The surface covered by the binder lay across two helices and the neighbouring loops of an NAD(P)H-dependent FMN reductase from Actinomycetota. It combined a stretch of leucines and alanines with polar side chains and exposed backbone. The binder was an 84-residue miniprotein that presented two helices to this surface. The structures, and the effects of changes on binding, were all computed rather than measured.

Target sequence: MAKPVLQIIVGSTRPGRVGRAIAHWFRDRAEQRGDFDVELIDLAEVALPFMDEPHHPRLKQYVNAHTKEWSATVERGDAYVFVTPEYNHSFTAVTKNALDYLHQEWQHKAAGFVSYGGVSGGTRAVNGLRQVVSTLKMVPIVEAVNIPFFPQFIGEDGTVTPNDVMNQSADAMLDELAKLTGALSALRAA

Starting binder sequence: HHHHHLSEQEIAFRMQSAIVLKSLAQLVRDKRRRDGGSSPEAEEALRLVLDYMQRQFERERRNGLLDDDDDDDDDFLRRRRRRR

The predicted pose of the binder on its target:
């Protein structure tokens, strides 16, 4: 049986961002388990323009090459983890834009969240994301990684040095994602 | 009319869960139509997803009980259990 595909989506693009390093740590954790085929997707590299499709995404009548490529990429995924900072009590514009481009590709797939920020650890960003992904008919899980005061975990070489809470939270999230993805994949199959 | 017993976070969780449950019910209904009836595999998968959501809903309810400070006449069943 082929492993389900977990797509880890890096939801920041600014120069000096740390979200890719955090996503690499989570990717390494996920890969060590062996229950997913793991793909890291950096929205800075996907480089979607602001939503420019003329038809409602629910119709799946995409006209732009970048949308067709994004659709094919997301369609490979069986589950998703969104990695986001907290900007202005919310998640990033680039993440919202990437979600807004598609519709059917997201449906009935589990979503987990890795957030980071100051005192809240990005929990307010997650609250906003949960509303969006629920509306897109994804299944958001409550097990999450929230990283407060994140700079302390970034080493001099730019890699993440996790603490026990980060690792335990990642394991709990990945446990639930694996179980739920199995059930949801069965429901989607004809 | 006791809608003030729930925190804003609990209300949001219930609304999000309702959206998700509705979409899953539609998926199961569409699958039954295509297959000409129940699929034991699809029914088991739905049961596992619903069980997960039920456990998370109950976990969220228990956490919310510590923040709920309005319980004067909130539960007729609790009054009956106390009288046993």
């Amino acid at each position: 049986m082929a492993k389900p595909v977990l797509q880890i989506i890096v939801g920041s693009t600014r120069p000096g961002r740390v979200g890719r390093a955090i996503a690499h740590w989570f990717r390494d954790r996920a890969e060590q388990r062996g229950d997913f085929d793991v793909e890291l997707i950096d929205l800075a590299e996907v480089a979607l323009p602001f939503m420019d499709e003329p038809h409602h995404p629910r119709l799946k009548q995409y006209v732009n090459a970048h949308t067709k490529e994004w659709s094919a990429t997301v369609e490979r995924g069986d589950a998703y983890v969104f990695v986001t900072p907290e900007y202005n009590h919310s998640f990033t514009a680039v993440t919202k834009n990437a979600l807004d481009y598609l519709h059917q590709e997201w449906q009935h797939k589990a979503a987990g969240f890795v957030s980071y920020g100051g005192v809240s650890g990005g929990t307010r960003a997650v609250n906003g994301l949960r509303q969006v992904v629920s509306t897109l008919k994804m299944v958001p899980i409550v097990e999450a990684v929230n990283i407060p005061f994140f700079p302390q975990f970034i080493g001099e070489d730019g890699t993440v040095t996790p603490n026990d809470v980060m690792n335990q939270s990642a394991d709990a999230m990945l446990d639930e994602l694996a179980k739920l993805t199995g059930a949801l994949s069965a429901l989607r199959a004809a | 009319h006791h809608h003030h017993h729930l925190s804003e976070q609990e209300i949001a969780f219930r609304m999000q869960s309702a959206i998700v449950l509705k979409s899953l019910a539609q998926l199961v209904r569409d699958k039954r139509r295509r297959d000409g009836g129940s699929s034991p595999e699809a029914e088991e998968a739905l049961r596992l997803v619903l069980d997960y959501m039920q456990r998370q809903f109950e976990r969220e309810r228990r956490n919310g009980l510590l923040d709920d400070d309005d319980d004067d006449d909130d539960d007729f069943l609790r009054r009956r259990r106390r009288r046993r």

Each design was built from, and compared with, the best one so far, called the incumbent.

The first design carried S23G+A45L. In binder helix 1, S23 had rested against target K137, while A45 in helix 2 had met target A183 and L187. The predicted effect was negative. No reliable pose emerged, so contacts could not explain it. Glycine may have loosened the helix, or leucine may have crowded the interface.

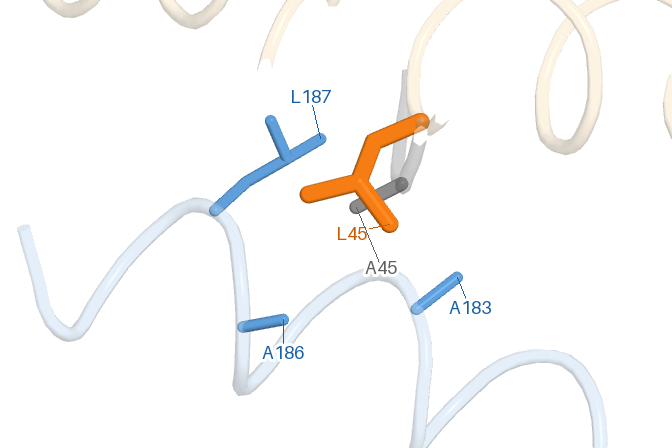
A45L beside target A183, A186 and L187, with the old side chain gray, the new one orange and target residues blue. The close-ups each come from a single predicted structure, whose polar contacts are dashed; only those that persist from model to model count as bonds in the text.

L48F enlarged a helix 2 residue that lay against target A183. Predicted affinity stayed about level, and the starting design remained the incumbent. The ring also reached target K179, but the pose shifted and binder Y52 lost its hydrogen bond to the backbone of target V142, perhaps cancelling any benefit.

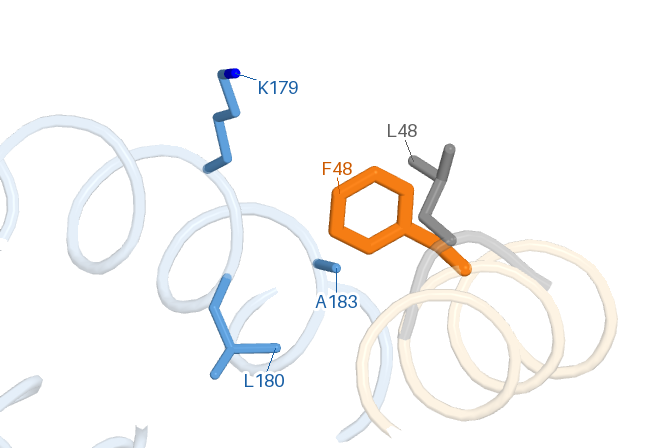
L48F with target K179, L180 and A183.

Next came A42E+A45V+Y52F. Binder A42 had grazed target L187, close to the A45 contact. Binder Y52 had packed against target I141, E176 and L180 while hydrogen bonding to E143 and the V142 backbone. The modelled interaction was essentially unchanged, and the changes were dropped. F52 kept that packing without the bonds, V45 added target A186, and binder R34 bonded to the target backbone, so gains and losses may have balanced.

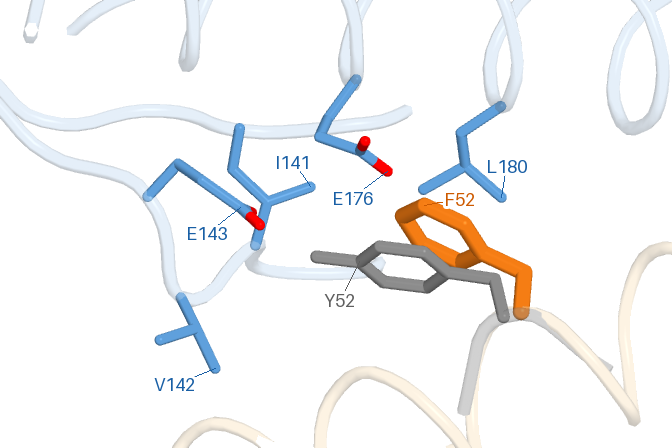
Y52F among target I141, V142, E143, E176 and L180.

Q56S shortened a helix 2 side chain that touched target V142. The result was a predicted gain and a new incumbent. Serine still touched V142, but the binder shifted, bringing its L27 against target R188 and letting its R34 hydrogen bond to the backbone of target L187 and R188. The smaller residue possibly allowed the helices to settle better.

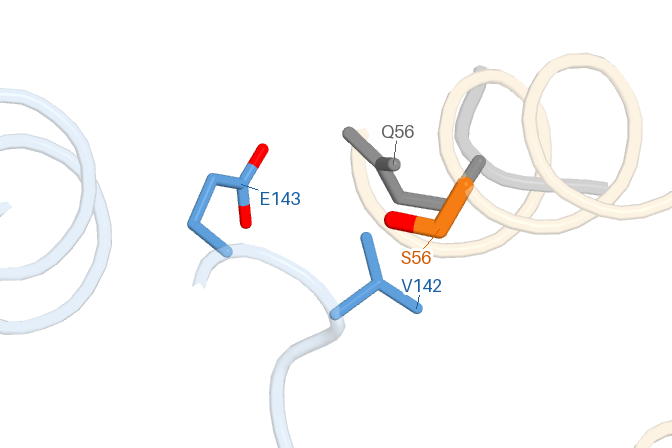
Q56S next to target V142 and E143.

Q16N+K31A altered two helix 1 residues. Q16 had hydrogen bonded to target R130 and touched Q131; K31 had touched target L187 and bonded to the A189 backbone. Predicted affinity was lower. N16 lay against target Q131 and S134, and A31 scarcely reached the target. Losing either hydrogen bond could have contributed.

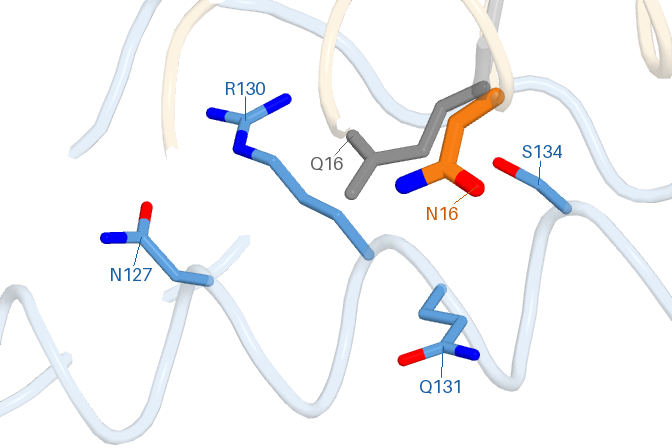
Q16N with target R130, Q131 and S134.

S17M+L46F+L50A involved peripheral residues: L46 had only brushed target L187, and the others had no consistent target contact. The modelled interaction got stronger, and all three changes were kept. The new side chains engaged the target no more than the old ones, so their contacts did not explain the gain. Binder L24 now met target H108 and L184, suggesting an indirect effect on helix packing.

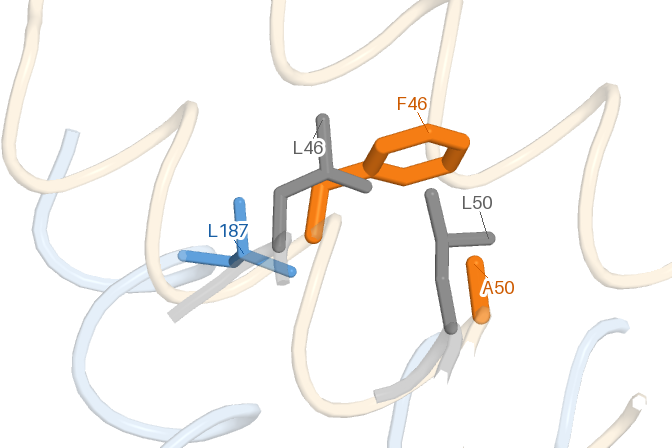
L46F and L50A, shown with target L187.

Q16N was then made alone, where glutamine had bonded to target R130 and also touched Q131 and S134. The predicted effect was neutral, and the incumbent stood. Asparagine retained only the S134 contact, which implied that the bond to R130 was dispensable in this background.

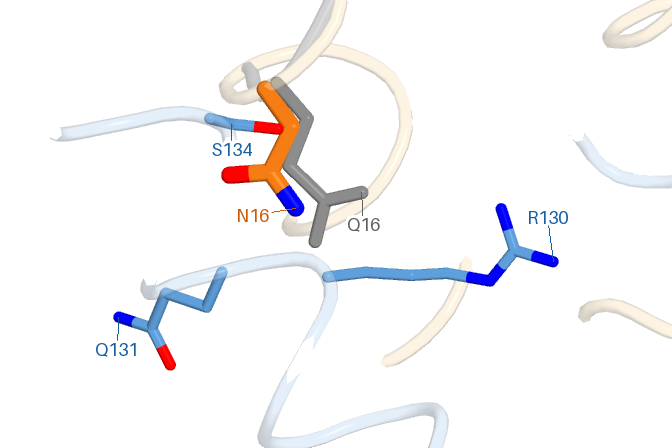
Q16N near target R130, Q131 and S134.

Q16N+A42L+N63M combined the same change with replacements of A42, at the fringe of target L187, and N63, which had no stable target partner. A large predicted loss followed. L42 reached target A190 and M63 stayed unengaged, while binder F13 left target R130 and binder L24 left target L184. Since Q16N alone had been tolerated, the added changes or the combination were probably responsible.

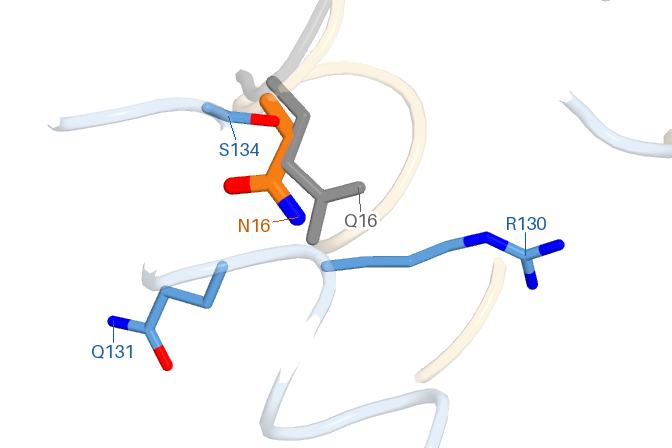
Q16N alongside target R130, Q131 and S134.

Q16N+Y52T shortened both the glutamine bonded to target R130 and the tyrosine bonded to target V142 and E143. The modelled interaction became much weaker. T52 touched target I141 and L180 and bonded to E176, but both of the tyrosine's hydrogen bonds vanished and the binder moved. Threonine seemed too short to fill the site.

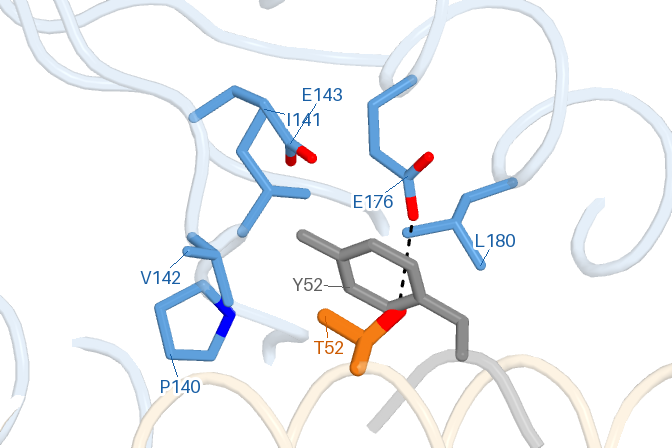
Y52T with target I141, V142, E143, E176 and L180.

Y52T by itself removed the ring that had spanned target I141, E143, E176 and L180. Predicted affinity was again far lower, so this change sufficed for the loss. Threonine touched only I141 and bonded to E176. Phenylalanine had been tolerated earlier, albeit among other changes, so aromatic bulk probably mattered more than the hydroxyl.

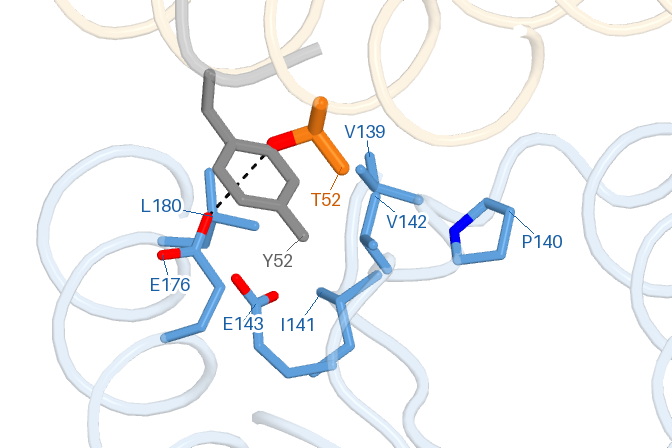
Y52T amid target V139 to E143, E176 and L180.

In Q16N+S23E, the glutamine at target R130 was replaced along with a serine that bonded to target H108 and touched K137. The predicted effect was positive, and this design became the incumbent. E23 kept the H108 bond and formed a salt bridge with K137, while N16, in a shifted pose, hydrogen bonded to target S134 and T135. The charge pair was a plausible source of the gain, although S23E was never tested alone.

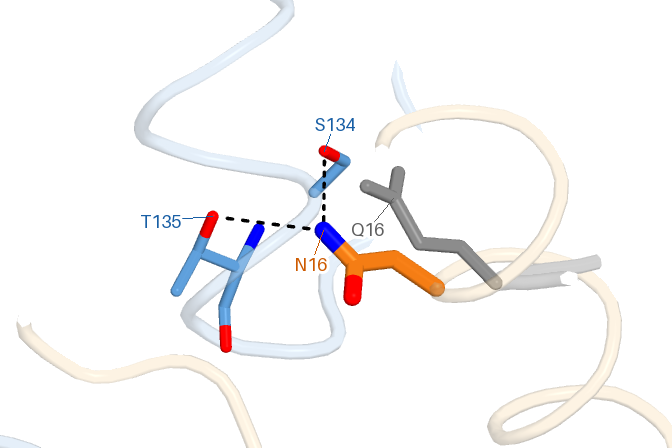
Q16N with target S134 and T135, the old binder overlaid on the new pose.

L48D+F76N replaced the leucine against target A183 and a loop residue lacking any lasting target contact. Predicted affinity hardly moved, and neither change was retained. D48 only skimmed A183 and N76 stayed free, but binder R55 gained a salt bridge with target E176, which may have offset the lost packing.

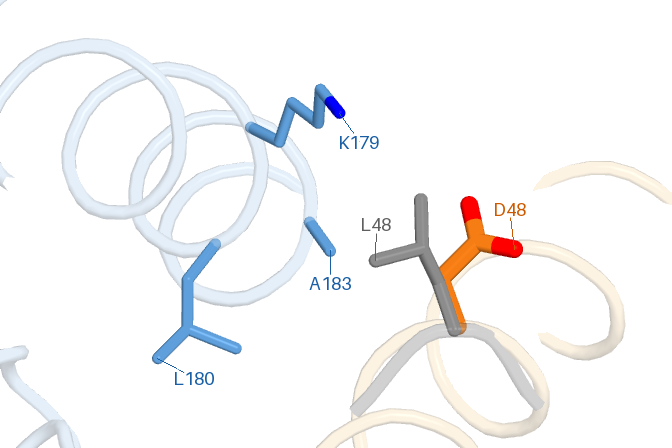
L48D beside target K179, L180 and A183.

L77H changed another loop residue with no regular target partner. There was no clear predicted gain or loss, so the incumbent stayed. Histidine likewise formed no persistent contact, as expected for a position outside the interface.

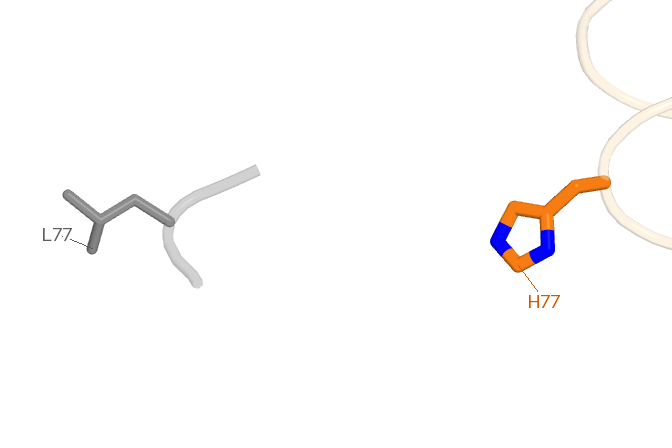
L77H, with the old binder overlaid on the new pose and no target residue near enough to draw.

E10D+R34K+E60R affected both binder glutamates that formed salt bridges with target R130, plus the arginine resting on target A190. The predicted effect was strongly negative. D10 and K34 lost their hold on the target, and R60, though touching target V142, put a positive charge near R130. Lost salt bridges and repulsion were likely causes, but the changes were not separated.

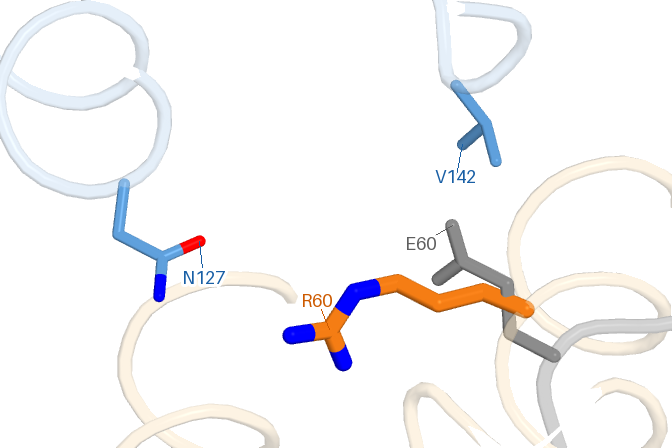
E60R with target N127 and V142, the old binder superimposed on the new pose.

E23Y+L27Y placed aromatic rings where E23 had engaged target H108 and K137 and where L27 had touched target L187. The modelled interaction weakened greatly. Y23 lay against target T135 and K137 without the salt bridge or hydrogen bond, and Y27 met target H108 and L187. Binder F13 also lost its earlier contacts, suggesting that the added bulk had displaced helix 1.

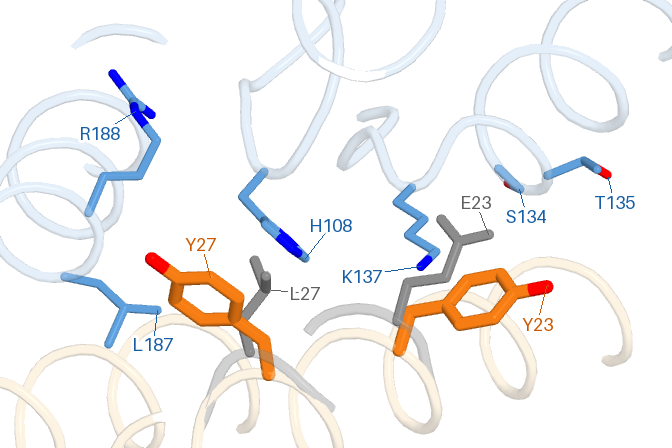
E23Y and L27Y with target H108, T135, K137 and L187, the old binder overlaid on the new pose.

The best design overall was therefore Q16N+S17M+S23E+L46F+L50A+Q56S, with a confidently modelled interface and far higher predicted affinity than the start.

Final binder sequence: HHHHHLSEQEIAFRMNMAIVLKELAQLVRDKRRRDGGSSPEAEEAFRLVADYMQRSFERERRNGLLDDDDDDDDDFLRRRRRRR

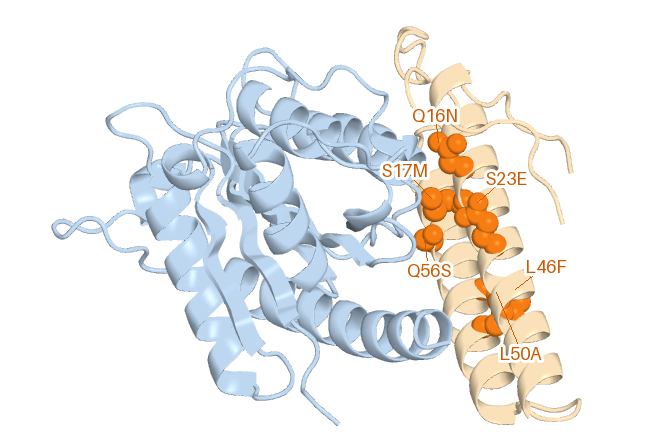
The final complex, with the target pale blue, the binder pale orange and side chains that differ from the start as orange spheres.

Taken together, the predictions favored a binder with an aromatic residue at position 52, covering target I141, E176 and L180. They also favored glutamates opposite the target's positive charges: binder positions 10 and 60 for R130, and position 23 for K137. In the best design, binder N16 supplied hydrogen bonds to target S134 and T135, and binder F13 and M17 covered target S134 and P140. Nonpolar binder residues at 24, 27, 45 and 49 matched the patch formed by target A183, L184 and L187. A small serine was preferred at binder position 56, whereas position 48 and the tested loop positions were tolerant. The clearest thing to avoid was shrinking binder Y52 to threonine. On the less certain evidence of combined changes, the predictions also disfavored a shortened acid or a positive charge facing target R130, glycine at binder position 23, and paired tyrosines at 23 and 27.